The target was hemerythrin from Rikenellaceae.

Target sequence: MNKDLYIFIRWSDADYSVGIKTIDDQHKELIKYINQIYQSILDRNSKEVTPDVLANLEDYARFHFGYEEKIFNQIGYEFAEEHIAEHRAFSEKIEQFKEGIAKGHDVIFSITNYLRDWLRTHIQKEDRKYAPEFQKLGIK

Starting minibinder sequence: QRRRRKLSREEREDLREFLEGMEEIMEYFKEQMKNEENREELEEVYKIMEEIYEEYKEELEESQ

Structure prediction before any mutation:
């Protein structure tokens, strides 16, 4: 019960590593929150758990996005505007989920669907794009 | 007896997508169960996932 293996999105370097330990560690933290939401479905307590986990995920995502955006500004990263727009879209979607919950809507499947797809697309496409630039600066 | 609320079109689409995601996760667990390490824990979680999957699959089928 305390293994990475109930982990519905399991970390592997092949699937998720961008080659930068600091970023990989931040992605592992995001995956942890997403897996907590999946676990709540298996535990049949998602209505009790999801609001707090979603808030923690949102706070950590804001930290992670801020970390990336600060470096984008420092180096003038070519695709910064596109990447920041994706960060904004994520934040807007999380707020929509929070509104749905507050109105009593059952959105748990929408939440898990969105987060799984977003995590894969964001890490595997967008964050990997900046990895060479971050590595040239010695970011680890 | 109170009739169960039928799922909206959007709710059915979300549930279908969730079940597809669960299928991928369950297949991954099946592959990892071939690994002697953690097999017992993986089997326990897999059984729970299978129960949840079948319950929601039935709900989706009943809503169509």
């Amino acid at each position: 019960m305390n293994k990475d293996l109930y982990i519905f999105i399991r970390w592997s370097d092949a699937d998720y590593s961008v080659g930068i330990k600091t970023i990989d560690d931040q992605h592992k933290e995001l995956i942890k929150y997403i897996n907590q939401i999946y676990q709540s479905i298996l535990d049949r307590n998602s209505k009790e758990v999801t609001p707090d986990v979603l808030a923690n995920l949102e706070d950590y995502a804001r930290f992670h996005f801020g970390y990336e955006e600060k470096i984008f500004n420092q180096i003038g990263y070519e695709f910064a505007e596109e990447h920041i727009a994706e960060h904004r879209a994520f934040s807007e979607k999380i707020e929509q989920f929070k509104e749905g919950i507050a109105k009593g809507h059952d959105v748990i499947f929408s939440i898990t669907n969105y987060l799984r797809d977003w995590l894969r697309t964001h890490i595997q496409k967008e964050d990997r794009k900046y990895a060479p630039e971050f590595q040239k600066l010695g970011i680890k | 007896q109170r009739r169960r609320r039928k799922l909206s079109r959007e709710e059915r689409e979300d549930l279908r997508e969730f079940l597809e995601g669960m299928e991928e996760i369950m297949e991954y667990f099946k592959e990892q169960m071939k690994n002697e390490e953690n097999r017992e824990e993986l089997e326990e979680v897999y059984k729970i996932m299978e129960e949840i999957y079948e319950e929601y699959k039935e709900e989706l089928e009943e809503s169509q």

Every structure and outcome described here reflects a computed view of the interface rather than a laboratory measurement.

The first trial combined the binder substitutions F18Q, E41K and E55D and was predicted to impair binding. F18 had rested against target Y38, I41 and F109, E55 had formed a salt bridge with target R44, and E41 had only grazed the target. The variant could not be placed reliably, so the cause is uncertain, although glutamine seems a poor match for that hydrophobic patch.

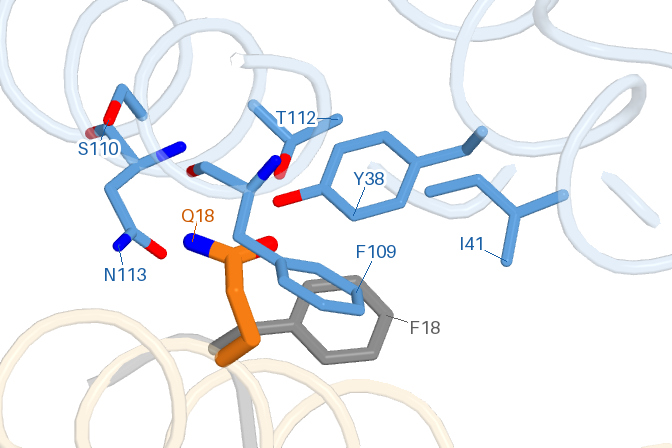
F18Q overlaid on the earlier pose near target Y38, I41 and F109, with the old side chain gray, the new one orange and target residues blue. Here and below, any dashes link polar atoms that lie close in one sampled model; the text counts only contacts that most of the models share.

N38V, in the second helix, was predicted to be harmless. Neither asparagine nor valine engaged the target consistently, and the starting sequence remained the working design.

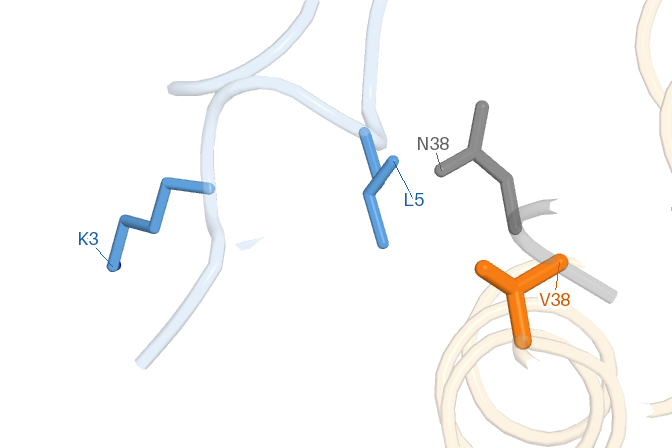
N38V with target K3 and L5.

For L15K with L42M, the predicted effect was negative. Lysine retained the contact of L15 with target F109, while M42 reached target Y6 and binder F18 added target T112. Placing a charge against F109 may have outweighed these gains, but the substitutions were not separated.

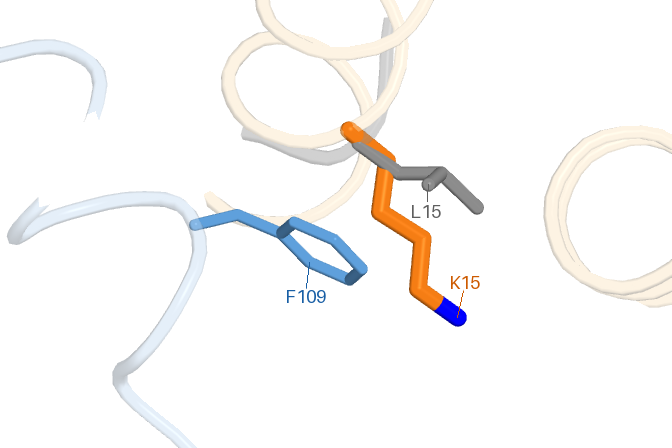
L15K beside target F109.

F18L alone was predicted to diminish binding greatly. No dependable pose remained once the ring that had met target Y38, I41 and F109 was removed. Since leucine is also hydrophobic, this first-helix position probably requires the size and flat surface of an aromatic side chain.

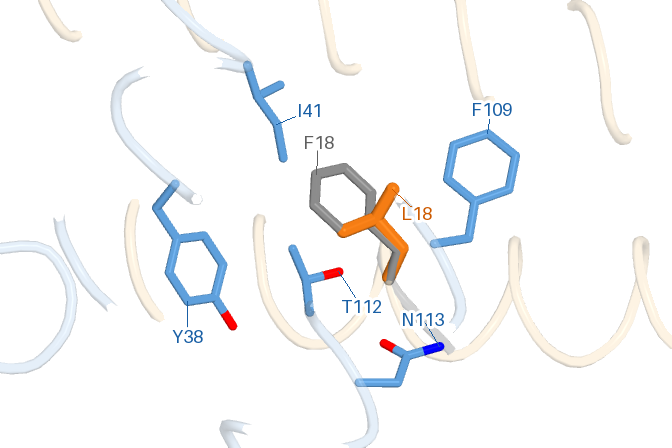
F18L with target Y38, I41 and F109.

Together, D14M, E24M and E55R were expected to hurt severely. The original acids had supplied a hydrogen bond from D14 to target S110 and salt bridges from E24 to target R116 and R120 and from E55 to target R44. Methionine cannot replace such interactions, and arginine might repel R44, though the variant gave no reliable structure in which to check this.

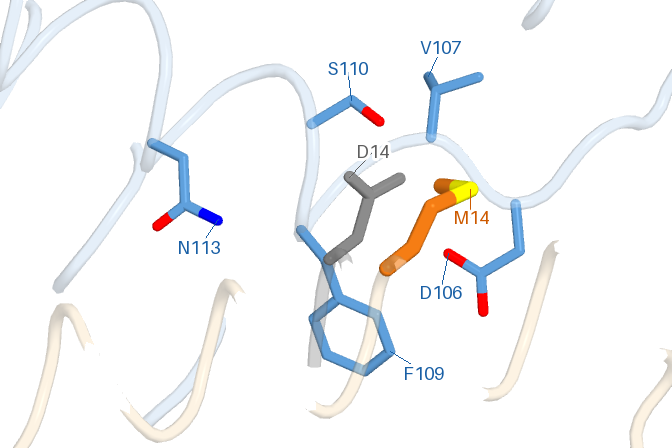
D14M near target F109, S110 and N113.

Q32W was predicted to improve binding. Glutamine had made no lasting contact, whereas tryptophan lay against target R10, which binder Y28 ceased to pack against. The large indole ring plausibly extended the interface along the first helix. This variant became the working design.

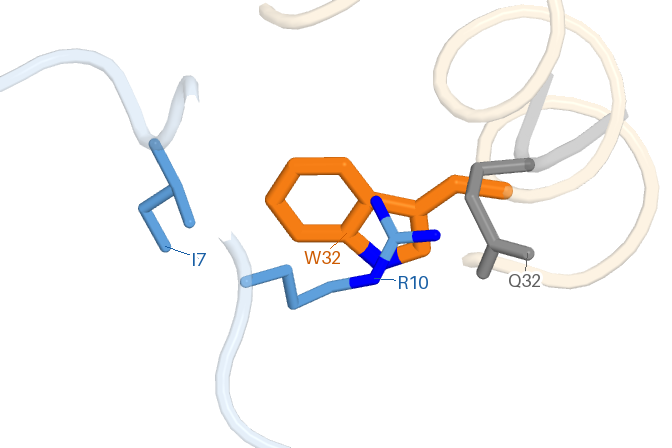
Q32W with target I7 and R10.

The next trial, N38R with I52V, was predicted to boost binding. Unlike asparagine or the earlier valine, R38 formed a salt bridge with target D4 and leaned on target L5, suggesting that length and positive charge suited this site. V52 kept its contact with target L42 but lost that with R44. Elsewhere, binder L42 met target L5, Y28 returned to target R10, and E24 lost its bridge to target R120. Both substitutions were carried forward.

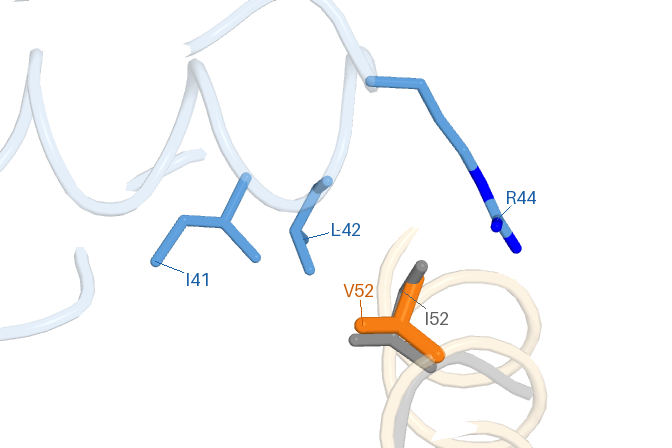
I52V with target I41, L42 and R44.

Pairing I25F with I48K was predicted to be harmful. I25 had touched target F8 and Y38, and the bulkier phenylalanine touched I7 and F8 instead. K48 remained against target L42 but lacked isoleucine's contact with target M1. Either altered packing or a charge on a nonpolar surface could have been responsible.

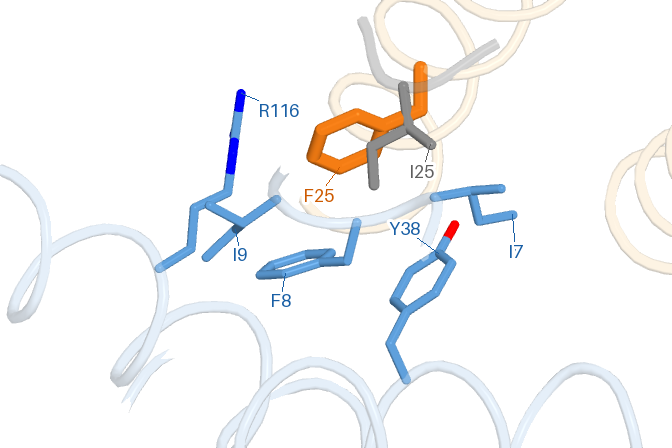
I25F with target I7, F8 and Y38.

The predicted effect of E17R, I25E and L42F was negative. This was despite new salt bridges from R17 to target D117 and from E25 to target R10 and R116. F42 preserved the contact with target L5, but binder W32 and R38 lost theirs. E25 also gave up target Y38 while staying against F8, where the cost of stripping water from a carboxylate may have exceeded the benefit of charge pairing.

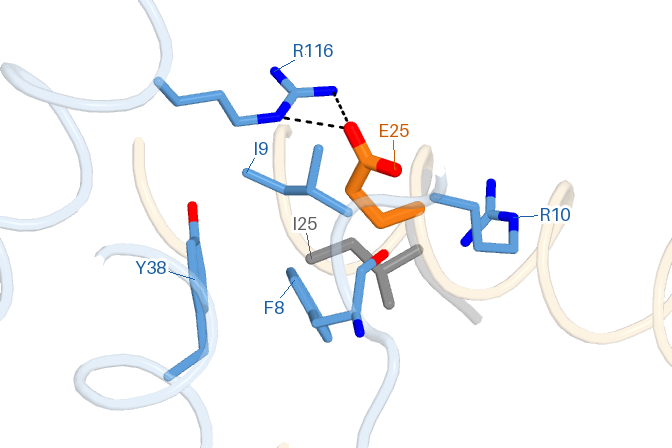
I25E with target F8, R10, Y38 and R116.

On its own, E44L was expected to hurt. Neither side chain at this second-helix position held a steady target contact, and the only change elsewhere was that binder W32 regained target R10. The contacts did not explain the result.

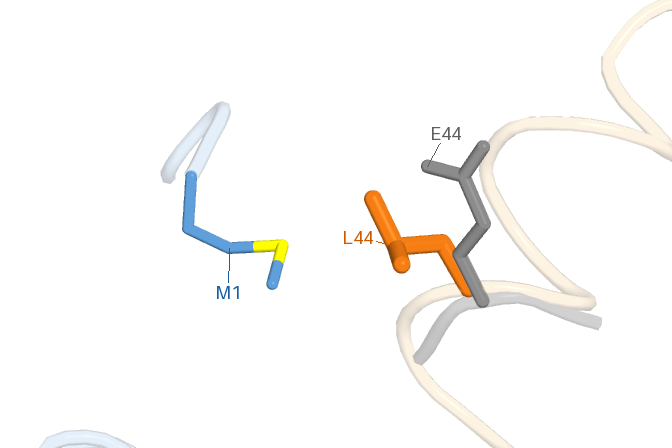
E44L with target M1.

D14E, L15Y and M49P were jointly predicted to impair binding severely. D14 had bonded to target S110 and N113, L15 had adjoined target F109, and M49 had lain against target F8 and L42. The variant had no trustworthy pose. Proline within the second helix was a likely culprit, because it interrupts backbone hydrogen bonding, but it was not tested alone.

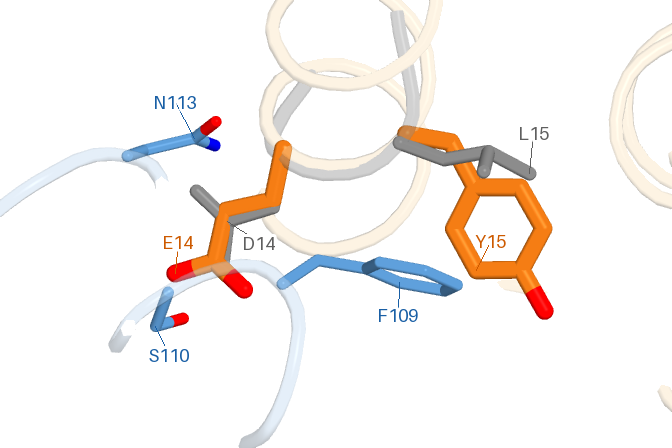
D14E and L15Y overlaid on the earlier pose near target F109, S110 and N113.

With F18L, R38M and Y56W, the predicted effect was strongly negative. These substitutions removed the ring facing target Y38, I41 and F109, eliminated the charge paired with target D4, and enlarged another neighbor of F109. The binder could not be positioned with confidence, an outcome that F18L alone had already produced.

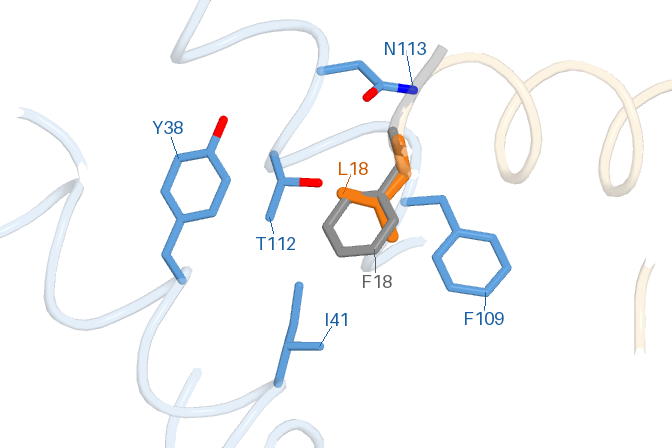
F18L near target Y38, I41, F109 and T112.

A trial of D14N, L15F and E17K was predicted to diminish binding sharply. N14 kept the hydrogen bonds to target S110 and N113 but no longer packed against S110, F15 still met target F109, and K17 gained a salt bridge with target D117. Such modest changes did not account for so large a loss. As with R17, pairing with D117 was not enough to yield a better design.

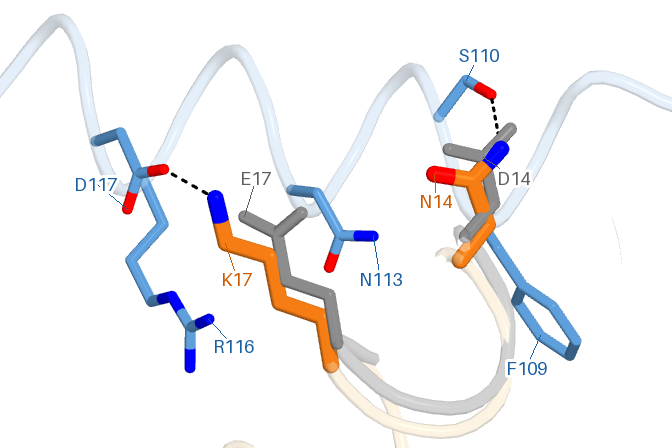
D14N and E17K with target S110, N113 and D117.

D14E, F18W and Y56F had a neutral predicted effect. W18 preserved the contacts with target Y38, I41 and F109 and added a hydrogen bond to target T112, consistent with a need for an aromatic ring. E14 hydrogen-bonded to target N113 in place of S110, and F56 reached target I41 as well as F109. The working design was left unchanged.

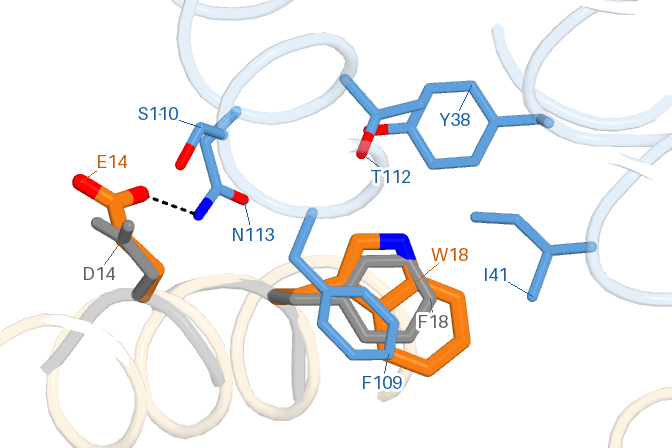
F18W and D14E with target Y38, F109, S110, T112 and N113.

The combination of I25V, Y28N and R38P was predicted to be harmful. The shorter V25 held target F8 but lost target Y38, N28 no longer engaged target R10, and P38 gave up target D4 and L5. Each substitution removed an interaction, so any of them could have contributed.

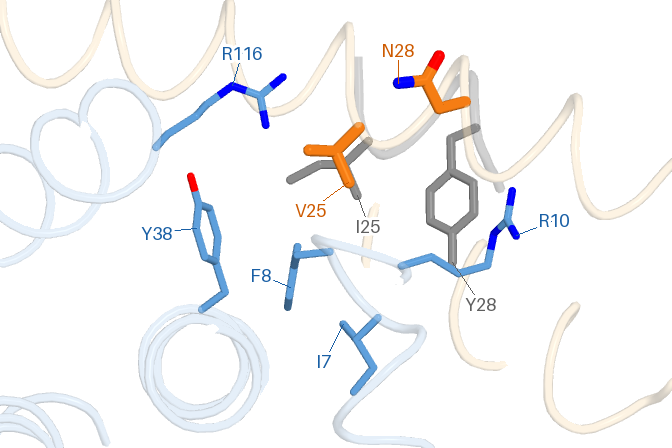
I25V and Y28N with target F8, R10 and Y38.

G21A, F29Y and M49Q were together expected to help. Glycine had only brushed target R116, whereas alanine, which also favors helices, fitted against target F8 and R116. F29 had scarcely reached target L5 and I7, but Y29, with its added hydroxyl, hydrogen-bonded to their backbone and settled against I7. Q49 retained target L42 and exchanged contact with target F8 for a hydrogen bond to target Y38. The gain could not be assigned to any one substitution, and all three entered the working design.

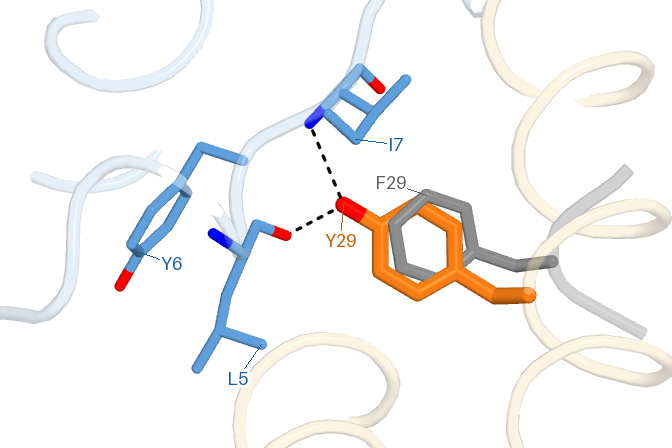
F29Y with target L5, Y6 and I7.

L42Y, E43L and Y56R were predicted to leave binding about the same. Y42 and R56 kept their predecessors' contacts with target L5 and F109, respectively, and position 43 stayed out of the interface. Binder W32 replaced Y28 against target R10, and both W32 and R38 lost target L5. These substitutions were not retained.

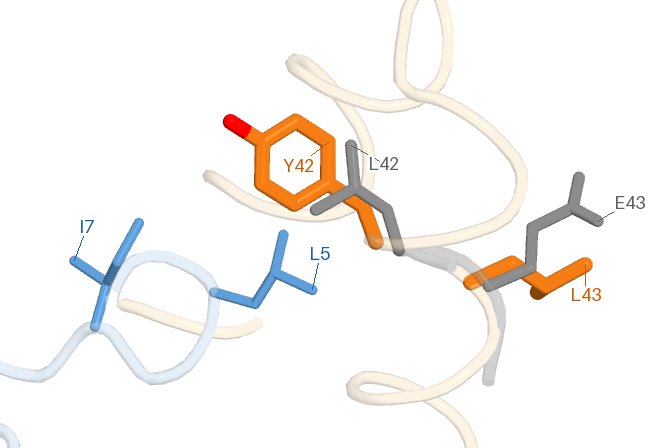
L42Y and E43L with target L5 and I7.

The best design overall carried G21A, F29Y, Q32W, N38R, M49Q and I52V. It was predicted to bind far better than the starting design, with a confidently modelled interface.

Final sequence: QRRRRKLSREEREDLREFLEAMEEIMEYYKEWMKNEERREELEEVYKIQEEVYEEYKEELEESQ

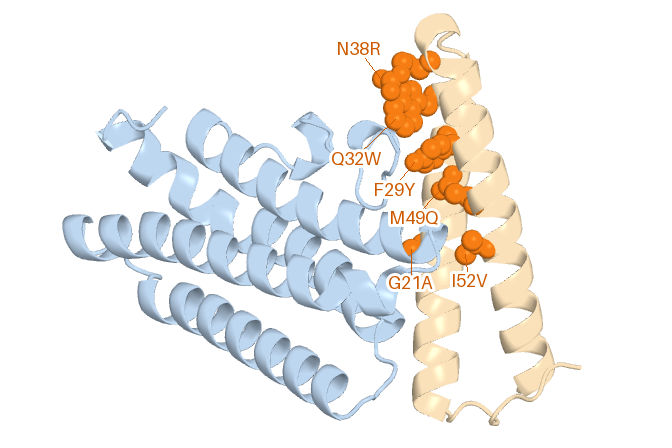
The final complex, with the target pale blue, the binder pale orange and side chains that differ from the start as orange spheres.

Taken together, the predictions favored an aromatic residue at binder position 18, phenylalanine or possibly tryptophan, against target Y38, I41 and F109. Around it they favored nonpolar side chains of moderate or small size: L15 beside target F109, A21 and I25 against target F8, and I48 and V52 against target L42. The acids D14, E24 and E55 were retained opposite target S110, R116 and R44, respectively, while Q49 offered a hydrogen bond to target Y38. Near the target's N-terminus, the preferred residues were a large aromatic at position 32, a tyrosine at 29 that could bond to the backbone, and an arginine at 38 opposite target D4, although only the first was shown to be favorable in isolation. Binder positions 42 and 56 appeared more tolerant. The predictions disfavored losing the ring at position 18 and replacing binder E44 with leucine. They also went against combinations that put charges at positions 15, 25 or 48, introduced proline into the second helix, or removed the interfacial acids together, and an added salt bridge did not by itself signal improvement.